The starting design is a 117-residue nanobody that sits against the exposed strands of a bacterial cupin domain protein.

Target sequence: MNIFDFKEEKRENELIDILCREKNLRIERILSYGQTSDWMIQDEDEWVLVIKGKGILEFEDFSLELNPGESFFIKKGQKHRVSYTSKEETTLWLCVFVK

Starting nanobody: QVQLQESGGGLVEAGGSLRLSCLGSGLVSSLLGTGWFRQAPGKEREFVASITRSGSYTNYADSVKGRFTISRDNAKNTVYLQMSSLKPEDTAVYYCAGVDSNNDPVWGQGTQVTVSS

Modelled complex:
């Protein structure tokens, strides 16, 4: 799949595509348009990259903004949520999960 | 490669105000977020406030909402904590901390705030 192959439009729900699934590795493309999440705890490490748009990750003890080209390593067990995604354009997340 | 240095701590009467400063040096653009933490004697270090690199998003611990304001001046590589309506319970060592893209923290050395009753 070409990760830039999507229609630029508002979405009520995030679109999640599995790009790769291997023994200890999962890679997803996530398209957001203003969605946020509840607080979550993952049993996988996650490296996340914003390619387009903007997202804000909120942790118990930090918040950080990811603009295009910026990445962050979310440690397994670390409570977090997505507190903001752009309402002006699609936010394209590339997420690598490692178990 | 990034260093953080706090200043502005001291002794203040209850109800008073202080402004803490966190000066960054080195590769400060590598920090995605910066915040203030505090540790009172015999207690765990606790979150106080955080601010994103652009300054567009802030978050506060419930215990300080409405009394403390985090801000930043990126031209000076400085993050501030304006503390008002101080209480004896706010007595602690205040630490500035930042986090990079690898989720590795950078800590300052801390500045003592003592609120007398």
């Amino acid at each position: 799949m070409n990760i830039f192959d999507f229609k630029e439009e508002k979405r009520e729900n995030e679109l999640i595509d599995i790009l790769c699934r291997e023994k200890n590795l999962r890679i997803e493309r996530i398209l957001s348009y203003g969605q946020t999440s509840d607080w979550m705890i993952q049993d996988e490490d996650e490296w996340v990259l914003v390619i387009k748009g903007k997202g804000i990750l909120e942790f118990e003890d930090f918040s950080l903004e990811l603009n295009p080209g910026e990445s962050f390593f979310i440690k397994k067990g670390q409570k977090h949520r997505v507190s903001y995604t752009s309402k002006e354009e699609t936010t394209l997340w590339l997420c690598v999960f490692v178990k | 490669q990034v260093q953080l240095q706090e200043s502005g701590g001291g002794l203040v009467e209850a109800g008073g105000s202080l402004r803490l400063s966190c000066l960054g040096s080195g590769l400060v653009s590598s920090l995605l977020g910066t915040g203030w933490f505090r540790q009172a004697p015999g207690k765990e270090r606790e979150f106080v406030a955080s601010i994103t690199r652009s300054g567009s998003y802030t978050n506060y611990a419930d215990s300080v909402k409405g009394r403390f304001t985090i801000s930043r001046d990126n031209a000076k590589n400085t993050v501030y904590l304006q503390m008002s309506s101080l209480k004896p319970e706010d007595t602690a060592v205040y630490y500035c901390a930042g986090v990079d893209s690898n989720n590795d923290p950078v800590w300052g050395q801390g500045t003592q705030v003592t609120v007398s009753s």

Residues are numbered sequentially along each chain, not by an antibody scheme. All structures and changes in binding described here come from prediction, not measurement.

The nanobody's CDR2 lies along the target strand around Ser63 and reaches the acidic Glu58, Glu65 and Glu70. Its CDR3 runs beside target Phe72 and Phe73, while Leu32 of CDR1 rests on target Leu64 and Phe72. Framework residues Phe37 and Phe47 cover target Asp61. Each trial mutates the incumbent, the best design so far.

## Trial 1: positions 33 and 102

Under G33L and N102D, the predicted interface becomes much weaker. Binder Gly33 only grazes target Ser63 and Leu64, and binder Asn102 brushes Phe73; the variant has no reliable docking. Leucine may not fit where glycine sat, though the added negative charge could also matter.

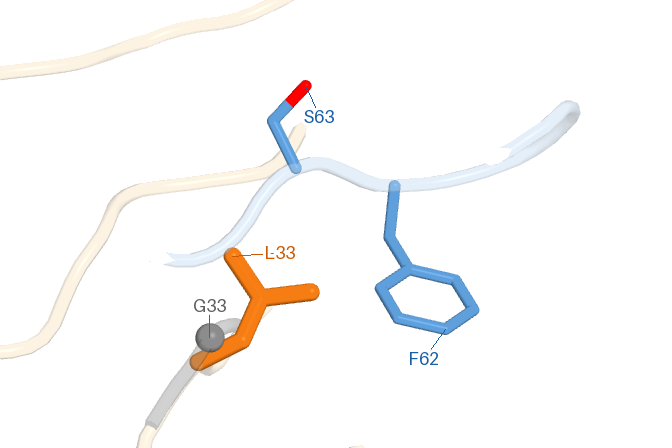
G33L near target Phe62 and Ser63, with the old side chain gray, the new one orange and target residues blue. In every panel, a dashed line is a polar contact in that particular model; the text counts only contacts that most of the models share.

## Trial 2: positions 53 and 103

With R53H and N103Q, the nanobody is expected to bind far less strongly. Its Arg53 forms a salt bridge with target Glu70. Its Asn103 lies against target Phe72, Phe73 and Lys75, hydrogen-bonding to the Phe73 backbone and Gln78. Histidine is shorter and mostly neutral, glutamine may overreach, and no dependable complex emerges.

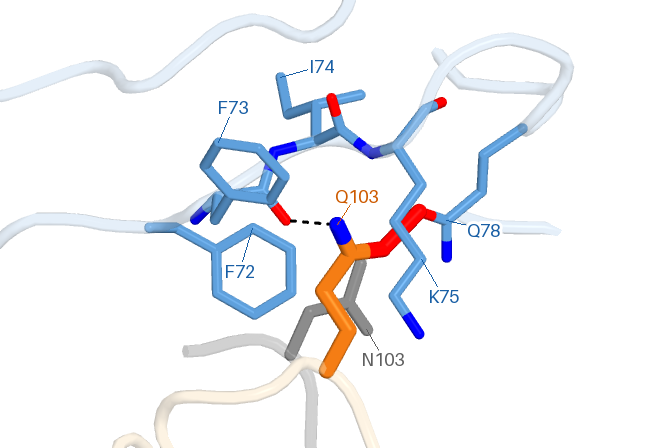
N103Q beside target Phe72 to Lys75 and Gln78.

## Trial 3: positions 33 and 59

The binder takes G33L and N59H, and severe impairment is predicted. Leucine again replaces glycine, while histidine displaces an asparagine hydrogen-bonded to target Glu58. The placement becomes uncertain, and the shared leucine makes crowding at 33 a suspect.

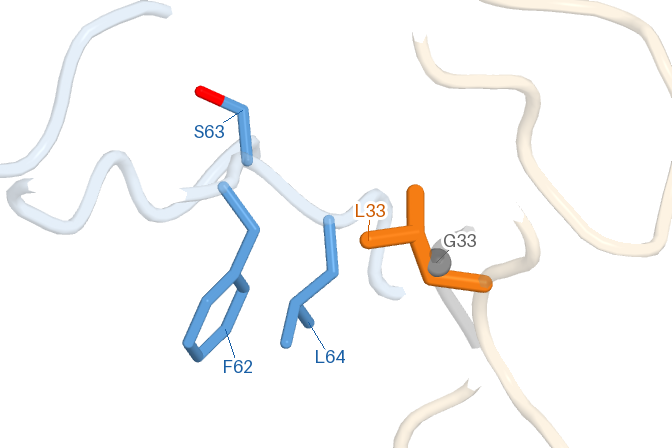
G33L with target Phe62, Ser63 and Leu64.

## Trial 4: positions 33 and 54

G33E and S54G shift the incumbent's predicted binding sharply for the worse. The first brings bulk and negative charge toward an acidic surface; the second removes a serine that hydrogen-bonds to target Glu65. Either could explain why the model finds no convincing fit.

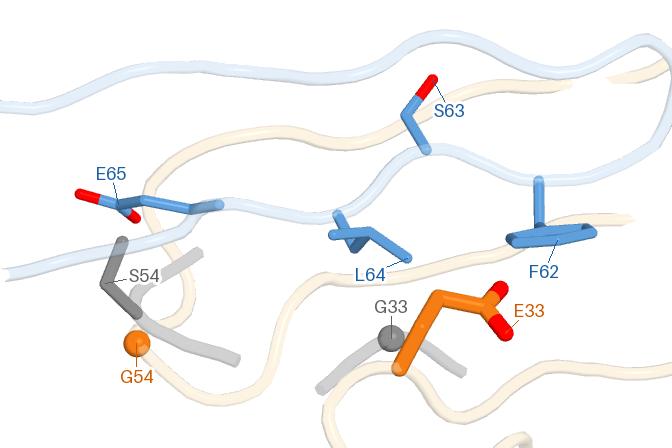
G33E and S54G along target Phe62 to Glu65.

## Trial 5: positions 101 and 103

S101A and N103G: a much worse binder by prediction, with no settled orientation. Binder Ser101 bonds to target Phe73 backbone to backbone, which alanine could also do. Glycine, however, discards the amide of binder Asn103 and may loosen CDR3.

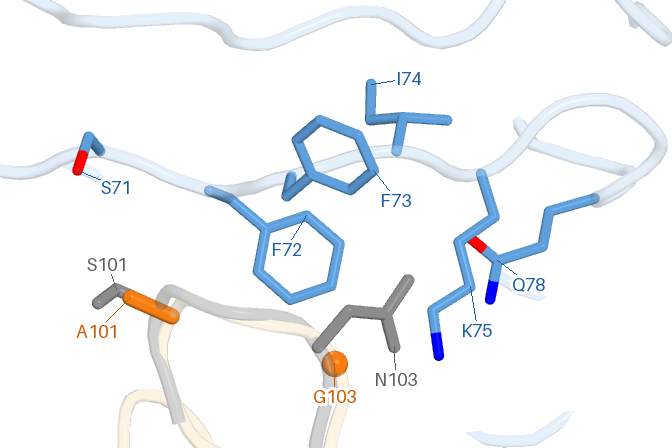
N103G and S101A beside target Ser71 to Lys75 and Gln78.

## Trial 6: positions 32 and 50

With L32G and S50G, the binder is expected to bind far less tightly. These remove the leucine resting on target Leu64 and Phe72 and the serine against Phe62. Uncovering that hydrophobic patch plausibly explains the lack of a trustworthy complex.

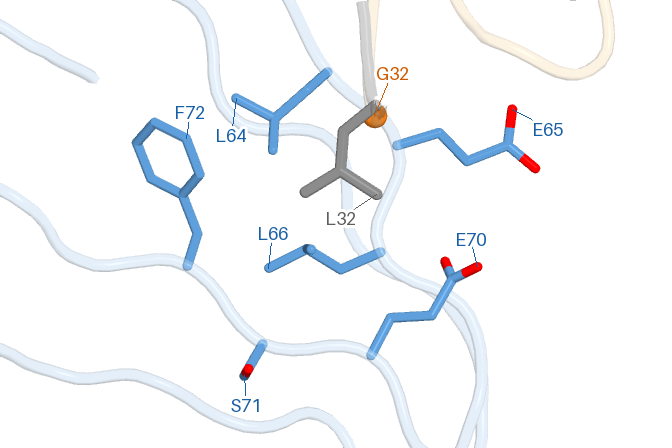
L32G facing target Leu64 to Leu66 and Glu70 to Phe72.

## Trial 7: positions 53 and 103

Under R53S and N103G, the modelled interface weakens. The nanobody still docks, so the losses are visible. Its Ser53 gives up the Glu70 salt bridge and merely skims target Glu65. Its Gly103 loses the bonds to target Phe73 and Gln78, only brushing Phe72, and its Val99 also slips off Phe72.

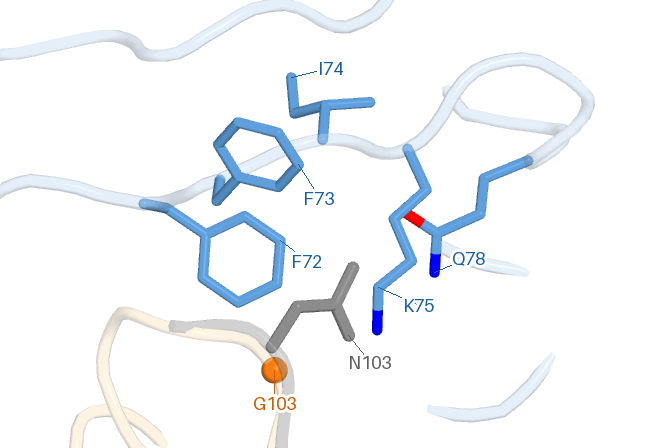
N103G opposite target Phe72 to Lys75 and Gln78.

## Trial 8: positions 98 and 103

If the binder carries G98Q and N103M, it is predicted to bind much less strongly, and its docking is unreliable. Binder Gly98 makes no lasting target contact, so glutamine might disturb the loop itself. Methionine cannot reproduce asparagine's side-chain hydrogen bonding.

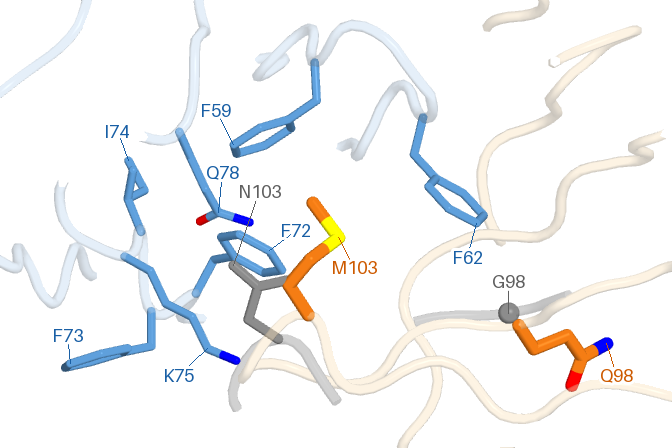
N103M and G98Q with target Phe59, Phe62, Phe72 to Lys75 and Gln78.

## Trial 9: positions 33 and 103

The changes are G33M and N103A, and a large impairment is computed. Another long side chain enters at binder position 33 as the amide facing target Phe73 and Gln78 disappears. With no credible complex, their effects cannot be separated.

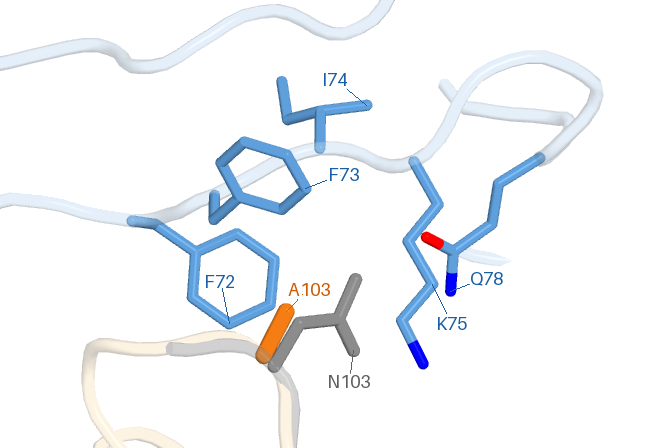
N103A laid onto the earlier design's pose, near target Phe72 to Lys75 and Gln78.

## Trial 10: positions 54 and 103

S54G and N103R move predicted binding steeply downward, leaving the orientation unresolved. The binder loses a hydroxyl directed at target Glu65 and gains a long cation near target Lys75, where it may be crowded or repelled.

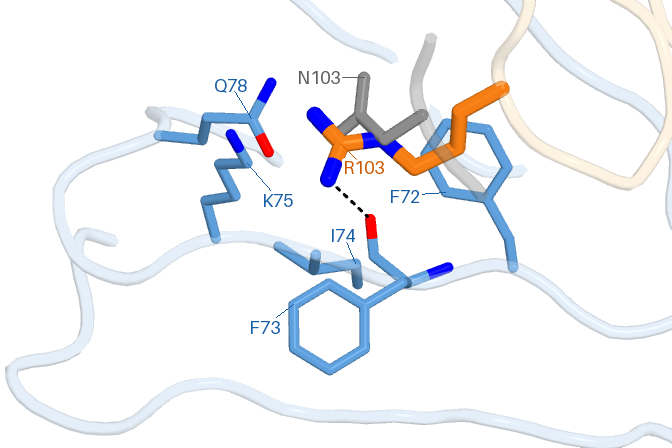
N103R near target Phe72 to Lys75 and Gln78.

## Trial 11: positions 57 and 101

Y57F and S101A: a better predicted binder, and the new incumbent. Binder Phe57 stays against target Ile56 and Ser63 but gives up tyrosine's hydrogen bond to Glu58. Binder Ala101 keeps the backbone bond to target Phe73. Both hydroxyls are evidently dispensable, though the contacts do not explain the gain.

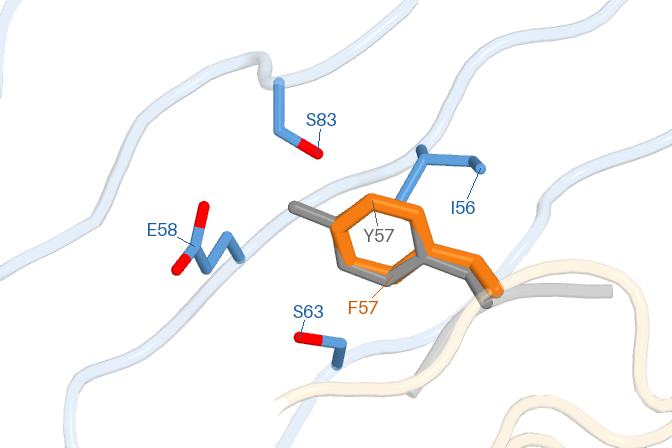
Y57F among target Ile56, Glu58, Ser63 and Ser83.

## Trial 12: positions 53 and 56

With R53S and S56V, binding is expected to be far looser. Serine cannot replace the salt bridge to target Glu70, and valine cannot hydrogen-bond to Glu65. No clear docking survives, perhaps because CDR2 loses neighboring polar anchors together.

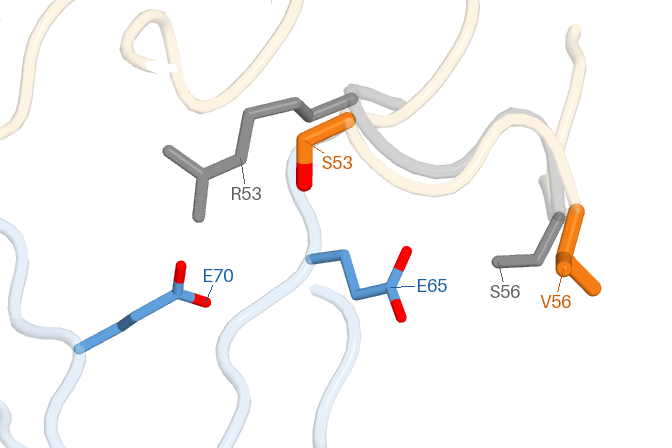
R53S and S56V with target Glu65 and Glu70.

## Trial 13: positions 100 and 101

Under D100I and A101I, the computed interface becomes much weaker and poorly defined. Binder Asp100 hardly meets target Phe72, but Ala101 pairs with the Phe73 backbone. Adjacent branched side chains may obstruct that close approach.

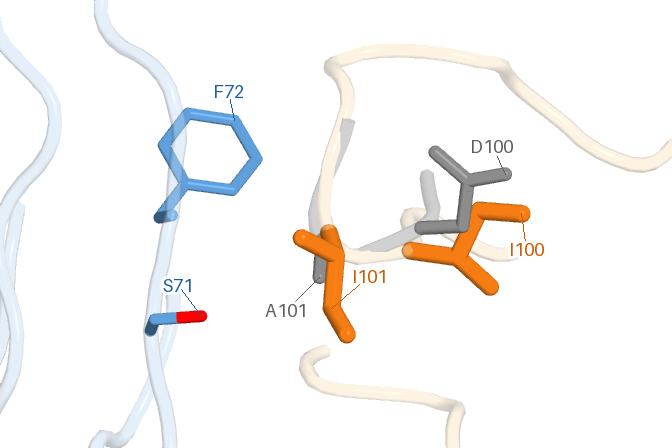
A101I and D100I beside target Ser71 and Phe72.

## Trial 14: positions 50 and 105

Given S50T and P105K, the binder is predicted to bind more strongly, and both mutations are carried forward. Binder Ser50 only skims target Phe62 and Ser63 in the incumbent; threonine nestles against both and hydrogen-bonds to the Ser63 backbone. Binder Pro105 has no stable contact, whereas lysine forms a salt bridge with target Asp61 and lies against Phe62. Together these apparently outweigh a lost backbone hydrogen bond between binder Asn103 and target Lys75.

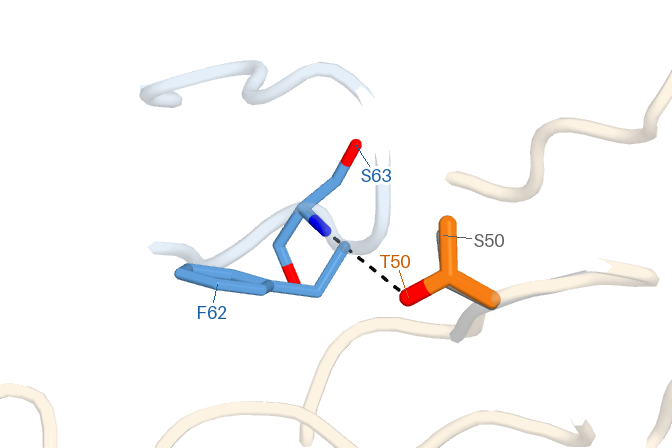
S50T against target Phe62 and Ser63.

## Trial 15: positions 53 and 59

R53Q and N59M go in, and predicted binding suffers. Binder Gln53 loses the Glu70 salt bridge and finds no steady partner. Binder Met59 trades the Glu58 hydrogen bond for packing on target Glu58, Asp61 and Phe62, which seems poor compensation on so charged a surface.

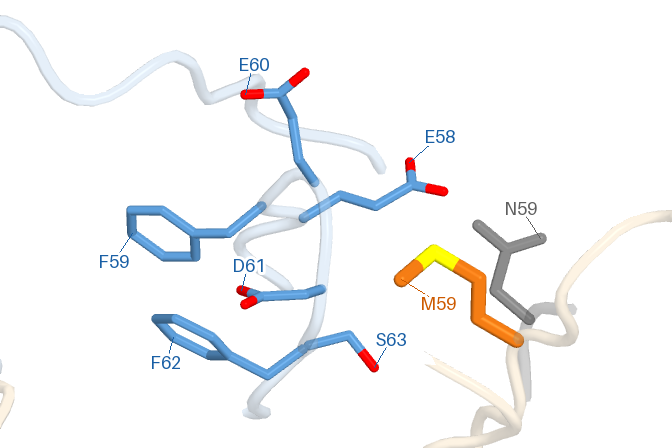
N59M along target Glu58 to Ser63.

## Trial 16: positions 59 and 99

N59F and V99I shift modelled binding unfavorably. Binder Phe59 only glances off target Glu58, Phe59, Glu60 and Ser63, while binder Ile99 keeps valine's contacts with Phe62 and Phe72. The lost hydrogen bond to Glu58 is the likelier cause.

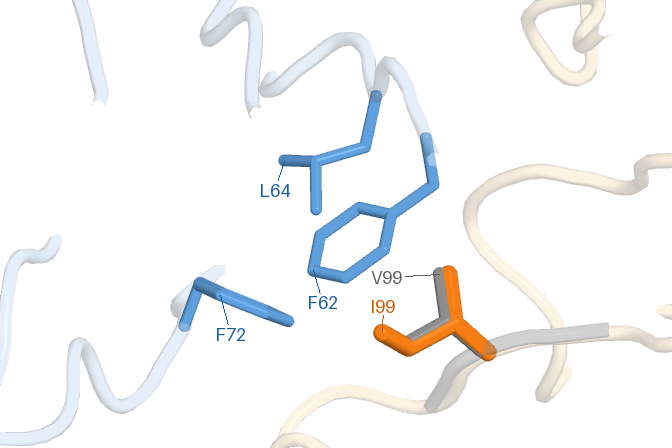
V99I with target Phe62, Leu64 and Phe72.

## Trial 17: positions 52 and 57

T52V and F57H: a better binder in the prediction, and it becomes the incumbent. Binder Val52 keeps threonine's contacts with target Leu64 and Glu65 and adds Ser63. Binder His57 holds target Ile56 but exchanges Ser63 and Ser83 for Tyr84, and binder Leu32 now reaches Leu66. A nonpolar valine may suit Leu64 better, but neither mutation is tested alone.

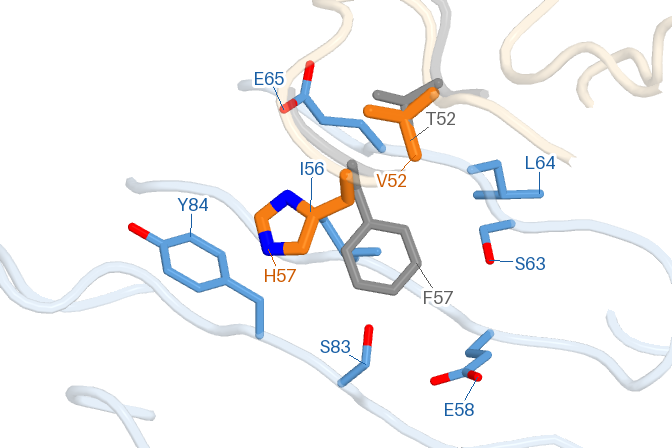
T52V and F57H among target Ile56, Glu58, Ser63 to Glu65, Ser83 and Tyr84.

## Trial 18: positions 59 and 103

With N59K and N103V, the binder is expected to bind less tightly. Its Lys59 makes a salt bridge with target Glu58 and touches Glu60. Its Leu32 gains a backbone bond to Glu65 and contact with Glu70, and its Val52 reaches Ile56. But binder Val103 loses the hydrogen bonds to target Phe73 and Gln78, and Ala101 loses its backbone pairing. Releasing CDR3 seems to cost more than these gains repay.

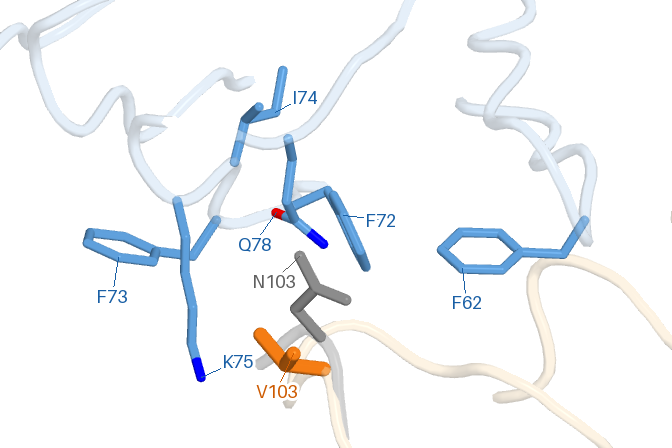
N103V near target Phe62, Phe72 to Lys75 and Gln78.

## Trial 19: positions 33 and 100

Under G33S and D100L, the predicted interface is about as strong as before, so the incumbent stays. Binder Ser33 fits, hydrogen-bonding to the target's Ser63 backbone and contacting Leu64. In return, binder Leu32 leaves Leu66 and Asn59 releases Glu58, perhaps canceling the benefit. Binder Leu100, like the aspartate, scarcely reaches target Phe72.

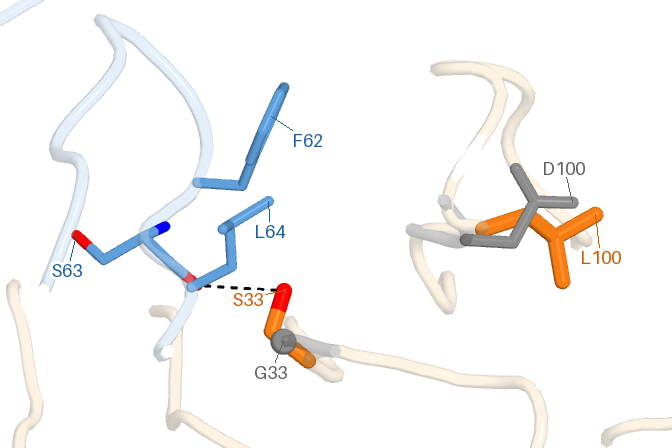
G33S and D100L with target Phe62, Ser63 and Leu64.

## What this target wants

The best design comes from trial 17 and carries S50T, T52V, Y57H, S101A and P105K. Its interface is confidently modelled, and it is predicted to bind far better than the start.

Final nanobody: QVQLQESGGGLVEAGGSLRLSCLGSGLVSSLLGTGWFRQAPGKEREFVATIVRSGSHTNYADSVKGRFTISRDNAKNTVYLQMSSLKPEDTAVYYCAGVDANNDKVWGQGTQVTVSS

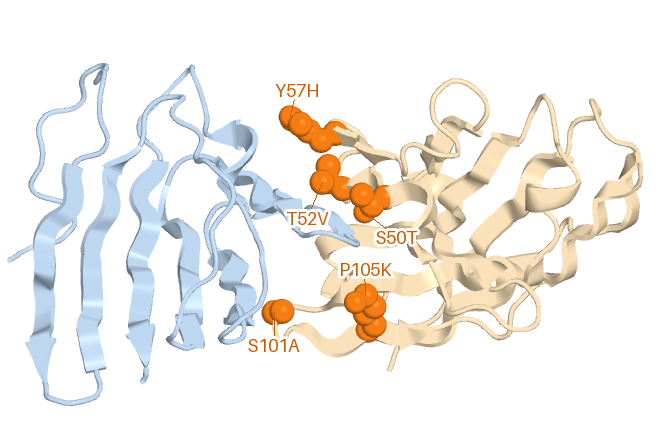
The final complex, with the target pale blue, the binder pale orange and side chains that differ from the start as orange spheres.

Because mutations come in pairs, individual preferences remain inferences. The predictions favor covering the target's Phe62, Leu64 and Phe72 with modest side chains: binder Leu32, Thr50, Val52 and Val99. A ring at binder position 57 sits on target Ile56 and needs no hydroxyl.

Around that patch, they favor cations and hydrogen-bond donors facing the target's acids: binder Arg53 for Glu70, Ser54 and Ser56 for Glu65, Asn59 for Glu58, and Lys105 for Asp61, beside framework Phe37 and Phe47. In CDR3, a small residue at 101 and asparagine at 103 hold the target's Phe73 backbone, with the asparagine also reaching Gln78.

They disfavor anything bulkier than serine at binder position 33, and trading polar anchors for hydrophobic bulk. Every variant that replaces the binder's Arg53, Asn59 or Asn103 is predicted to bind worse.